The starting design is an antibody Fv set against a helical face of dihydroneopterin aldolase from a Marinimicrobia bacterium.

Target sequence: MHKYKIKDLKFHGYHGLYEEEKENGQNFFITISYEVKNSNDIKDEIHDVIDYSMIIKHTKFIFKSKRYVLMENLCKDIYDYLTSRFPVINLSIEIKKINPTLNDEVEYISTLYNG

Starting design: VH: QVQLPESGPRLVKPSETLSLTCSVSGESISSDEAQWTWIRQHPGKGLEWIGNILDGLPTQYSPSLKTRLTISIDTSKNQFYLRLNSATAADTAVYYCARLNTMREGKVPLGMALDVWGQGTTVTVSS VL: DIVMTQSPLSLPVTPGEPASISCRSSQSLVDSDGELYLDWYLQKPGQSPQLLIYLASKRFSGVPDRFSGSGSGTYFTLKISRVEAEDVGVYYCMQNLKLPFTFGQGTKVEIK

In silico complex, binder last:
């Protein structure tokens, strides 16, 4: 069974609880990990596997379609959207913010959702 | 101005396939701001959502139509399509294509709405 | 599926007077962002539907300010402060919180 990872997709957005985040925006980094249902009969053709560019495009669409106050809800919506539309299993969505309000003490803060 | 003319046969025989084309002008169908939508309206009745498509992604279908329904997209022609197999008289309706677009307040996205509709095309399923 | 129920189904109006249309959903339309995922559309005679209001209360570009929307949870209202002759047609609410997207049955507004 093949395992796939899309690491640190970079999107600019206005998500977050604080007014500075809504006003100024910031970069978010999204990591998506998954396996494909019924992947044991792969032929060398694009339609036999999920094109990961399609997962990226869907993720970008959810990310940009509205503003989320809580990263937990953005994670869950991406997760729910991908599981409903792709034959994925063991899906994990991680969203990372670099330089949060407390960045002097941490390198980043992230939220992970795996169902 | 974005326009969404629908085209296709106006009469379809029972058990045959209903096929429609929506031609998008004034915007790329590959825009990451929008999904492309089919909606129908039965004679003298309300509106029914059929499905949405975003380029290169599995299509969202109405559960009541899903087993007979295919929505597809051709980005090189800037068109998307409706195909409904095994047509019956209950499929007689005005068919609309529409844009499900991102609404904004400044730079901040506020969700999506059907902000542009085609003029509609009447399809009759009859012997 | 979320069932959308409009009232009244027929609304005769006199120009210059206010009008009010209600829409009720079988489930809450509030999402995690605190917004209400309810839109209003107008279909004028012989035309395609057009967007009036999104997120329950936000007027779409070019929509006159005599149209206003409000609501909470499962109950929503579209108000026209002073009805004009061009406001006749069928008004639909629609939820776009959960698939399948669903419309109310429509409210026909006509001059009496």
């Amino acid at each position: 069974m093949h395992k796939y990872k899309i690491k640190d997709l970079k999107f600019h957005g206005y998500h977050g609880l604080y007014e500075e985040e809504k006003e100024n925006g910031q970069n978010f980094f999204i990591t998506i990990s998954y396996e494909v249902k019924n992947s044991n009969d792969i032929k060398d053709e694009i339609h036999d596997v999920i094109d990961y560019s399609m997962i990226i495009k869907h993720t970008k669409f959810i990310f940009k379609s509205k503003r989320y106050v809580l990263m937990e809800n953005l994670c869950k919506d991406i997760y729910d959207y991908l599981t409903s539309r792709f034959p994925v299993i063991n899906l994990s969505i991680e969203i990372k913010k670099i330089n949060p309000t407390l960045n002097d003490e941490v390198e980043y803060i992230s939220t992970l959702y795996n169902g | 101005q974005v326009q969404l003319p629908e085209s296709g046969p106006r009469l379809v025989k029972p058990s045959e396939t209903l096929s429609l084309t929506c031609s998008v002008s004034g915007e790329s169908i590959s825009s990451d701001e929008a999904q492309w939508t089919w909606i129908r309206q039965h004679p003298g009745k309300g509106l029914e959502w059929i499905g949405n498509i975003l380029d290169g992604l599995p299509t969202q279908y109405s559960p009541s139509l899903k087993t007979r329904l295919t929505i597809s997209i051709d980005t090189s022609k800037n068109q998307f399509y409706l195909r409904l197999n095994s047509a019956t008289a209950a499929d007689t309706a005005v068919y609309y294509c529409a844009r499900l677009n991102t609404m904004r307040e400044g730079k901040v996205p506020l969700g999506m709405a059907l902000d542009v509709w085609g003029q509609g095309t009447t399809v009759t399923v009859s012997s | 599926d979320i069932v959308m129920t409009q009232s009244p189904l027929s609304l005769p109006v006199t120009p210059g007077e206010p009008a009010s249309i209600s829409c009720r959903s079988s489930q809450s339309l509030v999402d995690s962002d605190g917004e209400l995922y309810l839109d209003w559309y107008l279909q004028k005679p012989g035309q395609s539907p057009q967007l009036l209001i999104y997120l329950a209360s936000k007027r779409f570009s070019g929509v006159p300010d005599r149209f206003s929307g409000s609501g909470s949870g499962t109950y929503f209202t579209l108000k026209i402060s002073r009805v004009e002759a061009e406001d006749v047609g069928v008004y639909y609410c629609m939820q776009n919180l959960k698939l399948p997207f669903t419309f109310g049955q429509g409210t026909k507004v006509e001059i009496k």

All structures and outcomes here come from computed predictions of the interface, and none from measurement. Binder residues are marked heavy or light and numbered sequentially along each chain, rather than by an antibody scheme.

Heavy Q35, L54 and M112 gather around target F61, while heavy L57 lies against target M54 and H58. CDR-H3 reaches target Y14 and forms backbone hydrogen bonds with S65 and R67. Salt bridges join heavy D32 to target K60, heavy D55 to target K57, and light D31 and D33 to target K66. This design is the first reference, the running best on which each round builds.

## Round 1: heavy 35 and 60

The likely effect of heavy Q35R and Q60S is that binding gets weaker. The glutamines rest on target F61 and R85 respectively, but the variant cannot be placed reliably. An arginine may be unwelcome on this lysine-rich face, though the two mutations are not tested apart. The reference stays.

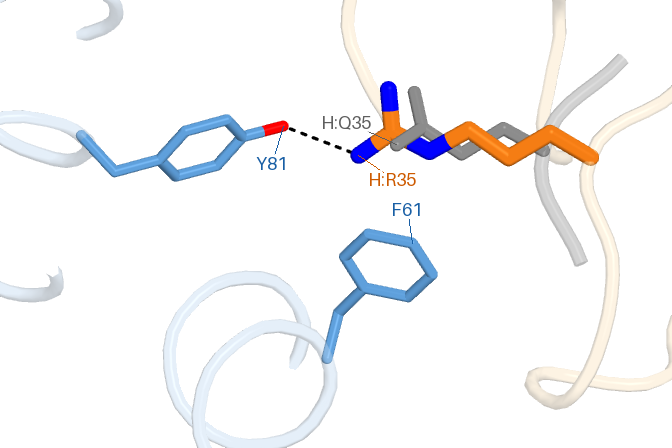
Heavy Q35R near target F61 and Y81, with the old side chain gray, the new one orange and target residues blue. In every panel, a dashed line is a polar contact in that particular model; the text goes by what most predictions agree on, which may be fewer bonds.

## Round 2: heavy 57 and 58

The heavy L57Y and P58G variant's affinity is estimated to be higher than that of the reference. The tyrosine keeps the leucine's contact with target M54 and exchanges H58 for F86, while the glycine largely gives up the proline's packing against target R85. Target H58 now meets heavy L54 and hydrogen-bonds to heavy D55, suggesting that the loop settles differently. Both mutations carry forward.

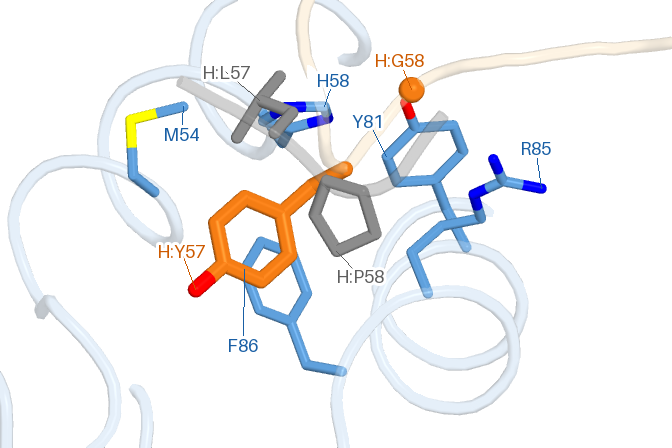
Heavy L57Y and P58G with target M54, H58, Y81, R85 and F86.

## Round 3: two tyrosines

The short version for heavy Y57F and light Y37F: likely worse binding. Each removes a hydroxyl. The heavy-chain ring moves from target M54 and F86 to K57, H58 and F61, and heavy L54 loses the first two of those new partners. Light F37 lies closer against target K66. The shifted ring may compete with heavy L54 for space. Neither mutation is kept.

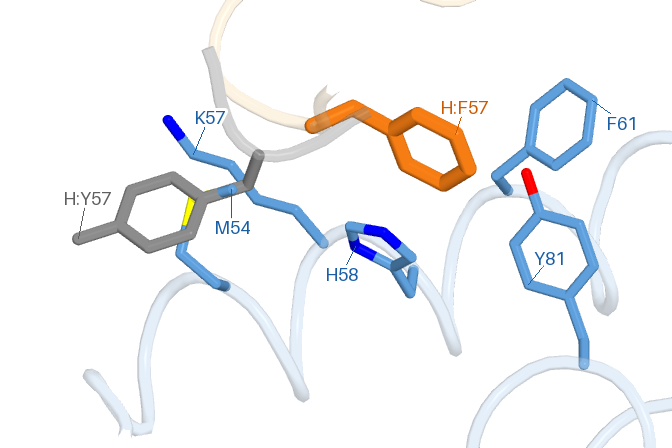
Heavy Y57F with target M54, K57, H58 and F61, the old binder laid onto the new pose.

## Round 4: across the heavy loops

Upon heavy D32G, Y57E, K107L and G111S, the complex is predicted to form less readily. Heavy G32 loses the salt bridge to target K60, heavy E57 keeps target F86 but loses M54, and heavy S111 loses the backbone bond to target S65. Heavy L107 still rests on target Y14. Any of these losses could contribute, and the reference stands.

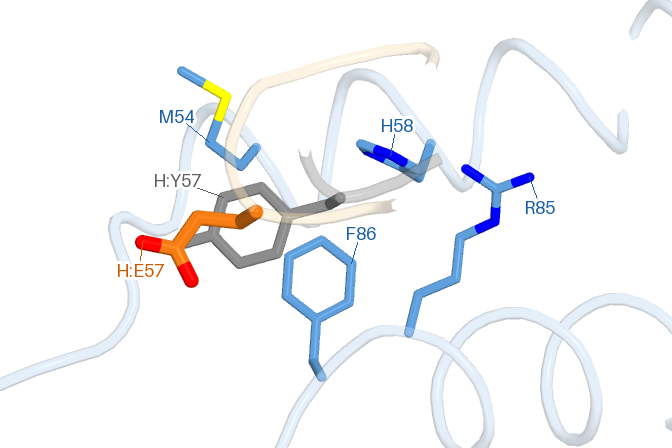
Heavy Y57E with target M54, H58, R85 and F86.

## Round 5: heavy 55 and 102, light 33 and 37

The likely effect of heavy D55G and T102H with light D33S and Y37L is that binding gets neither stronger nor weaker. The glycine gives up a salt bridge to target K57 and a hydrogen bond to H58. The histidine keeps target S65, adds F61 and K64, and bonds to the F61 backbone. The two light positions make little contact before or after. Gains may offset losses, and the reference is unchanged.

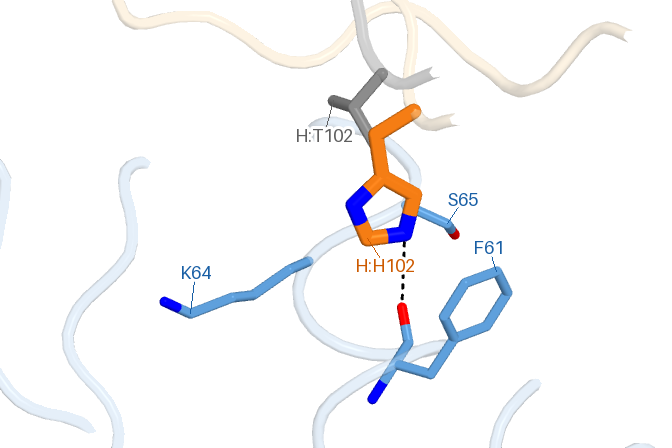
Heavy T102H with target F61, K64 and S65.

## Round 6: heavy 54 and 112, light 31 and 32

With heavy L54I and M112L and light D31N and S32D, affinity is estimated to be far lower than that of the reference. Originally both heavy residues touch target F61, light D31 pairs with target K66, and light S32 grazes target N73. The variant has no dependable pose. Altered branching beside target F61 and removal of the charge facing K66 are plausible causes. All four mutations are dropped.

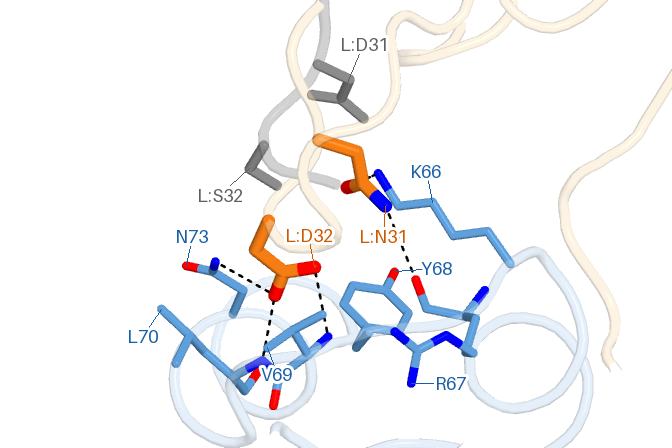
Light S32D and D31N with target K66 through L70 and N73.

## Round 7: heavy 35 and 102, light 35

The short version for heavy Q35L and T102V with light E35D: likely better binding. Leucine and valine preserve the contacts with target F61 and S65 respectively, now with nonpolar side chains. Light D35 forms a salt bridge to target K66, where the longer glutamate has no stable contact. Light D33 and Y37 also gain hydrogen bonds, although heavy G111 loses its backbone bond. Both hydrophobic packing and charge pairing may help, and all three mutations enter the reference.

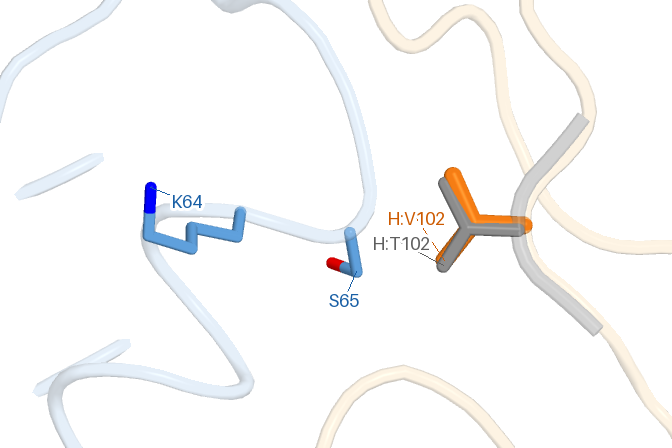
Heavy T102V with target K64 and S65.

## Round 8: heavy 54 and light 31

Upon heavy L54F and light D31H, the complex is expected to form less readily. Phenylalanine touches target K57, H58 and F61, as leucine does. Histidine loses the salt bridge to target K66, and nearby light D33 loses its hydrogen bonds to target V69 and N73. The contacts point toward the light chain, though a cost from the bulkier ring remains possible. The reference holds.

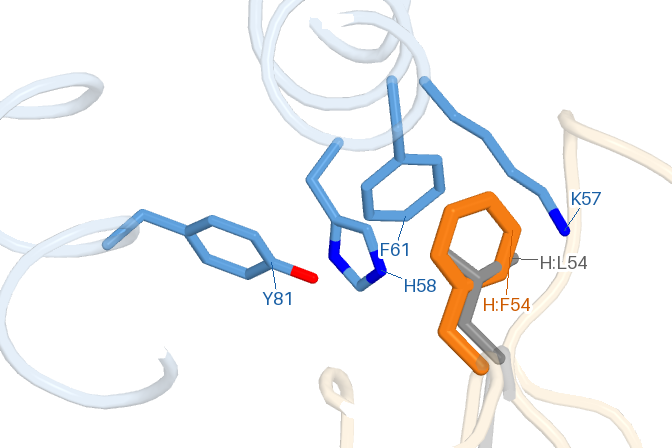
Heavy L54F with target K57, H58, F61 and Y81.

## Round 9: heavy 30 and 60

The likely effect of heavy S30N and Q60D is that binding gets stronger. Asparagine hydrogen-bonds to target K57, where serine has no steady partner. Aspartate turns a glancing contact with target R85 into a salt bridge, and heavy D32 and E33 now engage target K64. Closer pairing with this basic surface probably explains the gain. Both mutations are kept.

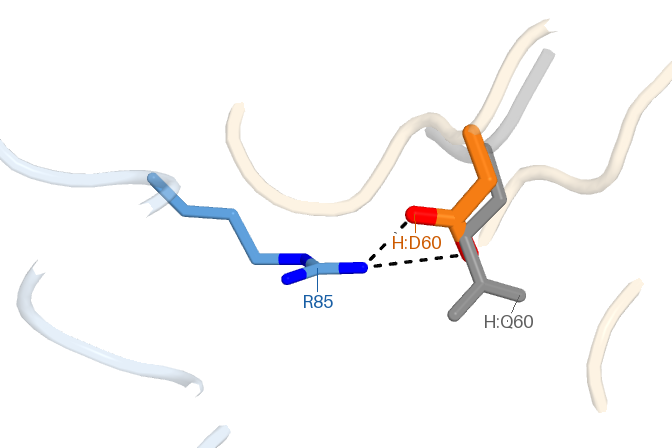
Heavy Q60D with target R85.

## Round 10: heavy 31 and the light loops

With heavy S31G and light S32D, A56V and K58Y, affinity is estimated to be higher than that of the reference. Heavy 31 only brushes target K57 in either form, and light 56 and 58 make no lasting contact. Light 32 still hydrogen-bonds to target N73, now through backbone, while light D33 adds packing against target Y68 and a bond to the L70 backbone. CDR-L1 may sit better, but no single mutation can be credited. All four carry forward.

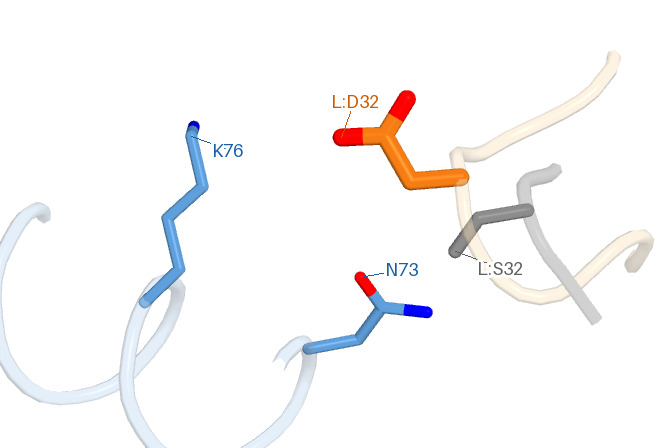
Light S32D with target N73 and K76.

## Round 11: heavy 55 and 109

The short version for heavy D55E and P109Q: likely much worse binding. Glutamate keeps the salt bridge to target K57 but loses the aspartate's contacts with M54 and H58. Glutamine keeps target K66 and the backbone bond to R67 but loses K64. Since heavy D55G is tolerated alongside other mutations in round 5, losing proline's backbone restraint is a reasonable, unproven suspect. The reference stays.

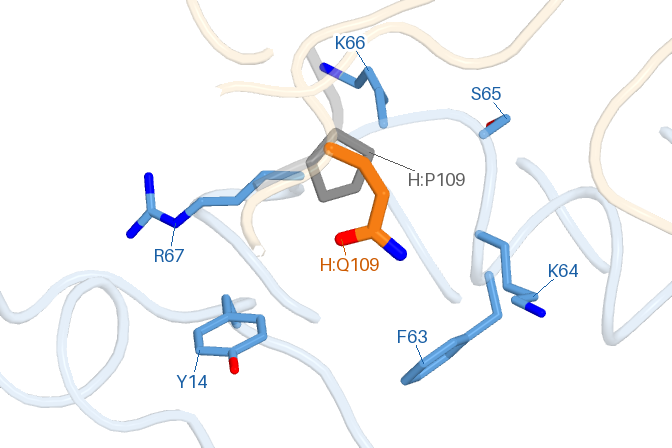
Heavy P109Q with target Y14 and F63 through R67.

## Round 12: heavy 34 and 109

Upon heavy A34M and P109Y, the complex is predicted to form far less readily. The alanine just reaches target F61, and the proline fits against K64 and K66 while bonding to the R67 backbone. Both replacements are much larger and might crowd the interface, but there is no reliable pose to confirm this. Neither is retained.

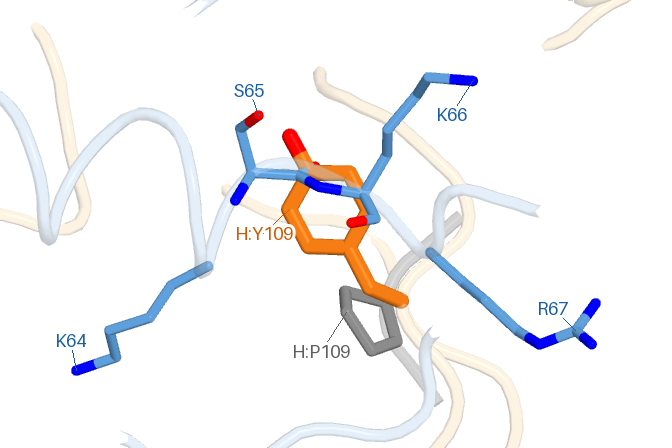
Heavy P109Y with target K64 through R67, the variant laid onto the earlier design's pose.

## Round 13: along CDR-H2

The likely effect of heavy L54I, Y57E and D60Q is that binding gets much weaker. Isoleucine keeps the leucine's partners, but glutamate loses target F86 and most of its contact with M54, and glutamine gives up the R85 salt bridge. Hydrogen bonds from heavy D55 and G58 to target H58 also vanish. The loop appears to lose nonpolar and polar anchors together. The reference stands.

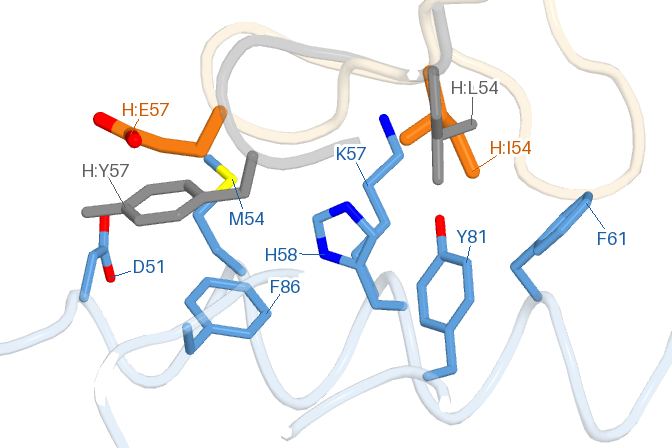
Heavy L54I and Y57E with target M54, K57, H58, F61 and F86.

## Round 14: CDR-H2 and CDR-H3

The heavy L54Y, D55Y, V102D and P109D variant's affinity is estimated to be far lower than that of the reference. The original residues lie along the target from M54 to R67, whereas the variant's placement is too uncertain to assign contacts. Two added rings may crowd the helix, and losing proline may loosen CDR-H3. Acids introduced near target K64 do not rescue the combination, which is dropped.

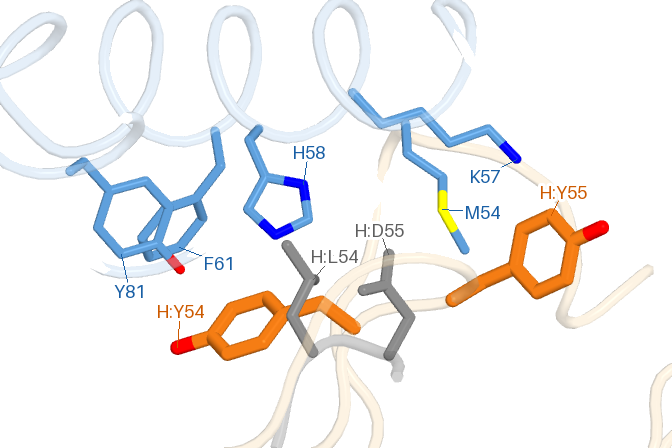
Heavy L54Y and D55Y with target M54, K57, H58, F61 and Y81.

## Round 15: heavy 30 and 104

The short version for heavy N30S and R104K: likely no change. With serine, a backbone hydrogen bond to target K57 replaces the asparagine's bond. Lysine loses only the arginine's faint contact with target K64, and heavy V102 settles against target S65. So small a change in contacts fits the outcome, and the reference is retained.

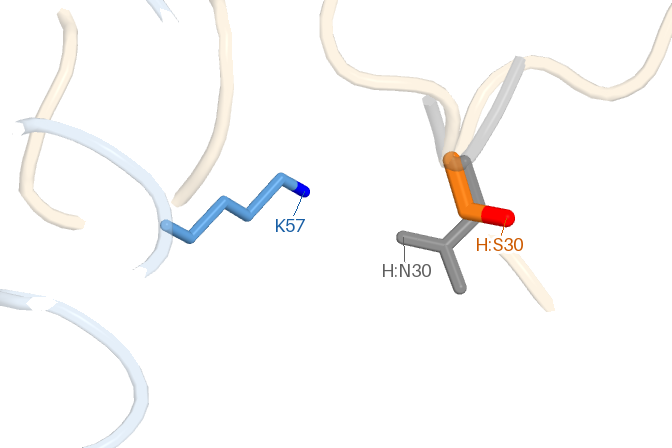
Heavy N30S with target K57.

## The resulting design

The best design is the reference from round 10, which has a confidently modelled interface and is predicted to bind far better than the start. It carries heavy S30N, S31G, Q35L, L57Y, P58G, Q60D and T102V, with light S32D, E35D, A56V and K58Y.

Final design: VH: QVQLPESGPRLVKPSETLSLTCSVSGESINGDEALWTWIRQHPGKGLEWIGNILDGYGTDYSPSLKTRLTISIDTSKNQFYLRLNSATAADTAVYYCARLNVMREGKVPLGMALDVWGQGTTVTVSS VL: DIVMTQSPLSLPVTPGEPASISCRSSQSLVDDDGDLYLDWYLQKPGQSPQLLIYLVSYRFSGVPDRFSGSGSGTYFTLKISRVEAEDVGVYYCMQNLKLPFTFGQGTKVEIK

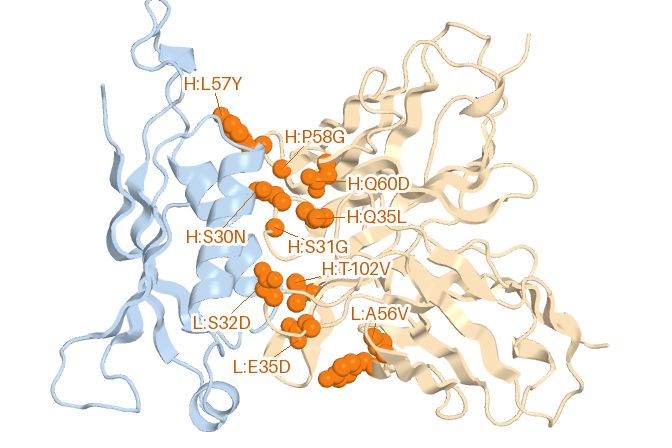
The whole final complex, with the target pale blue, the binder pale orange and side chains that differ from the start as orange spheres.

## What this target wants

The predictions favor a nonpolar center surrounded by acidic side chains, although every round combines mutations, so individual preferences are inferred. Heavy L35, L54 and M112 cover target F61. Tyrosine at heavy 57, beside glycine at heavy 58, reaches target M54 and F86. Heavy K107 and V108 rest on target Y14, and heavy P109 fits against target K64, K66 and R67.

Around this center, the favored design pairs heavy D32 and E33 with the target K60 and K64 patch, heavy D55 with target K57, and heavy D60 with target R85. Light D31, D33 and D35 converge on target K66, and light D33 also bonds to the target backbone at V69 and L70. Heavy 30 and 104 appear to accept conservative changes.

The predictions disfavor combinations that replace heavy P109, L54 or Y57, put arginine at heavy 35, or remove the acid at heavy 32, heavy 60 or light 31. Even close substitutes, such as isoleucine at heavy 54 or phenylalanine at heavy 57, appear only in variants predicted to bind worse.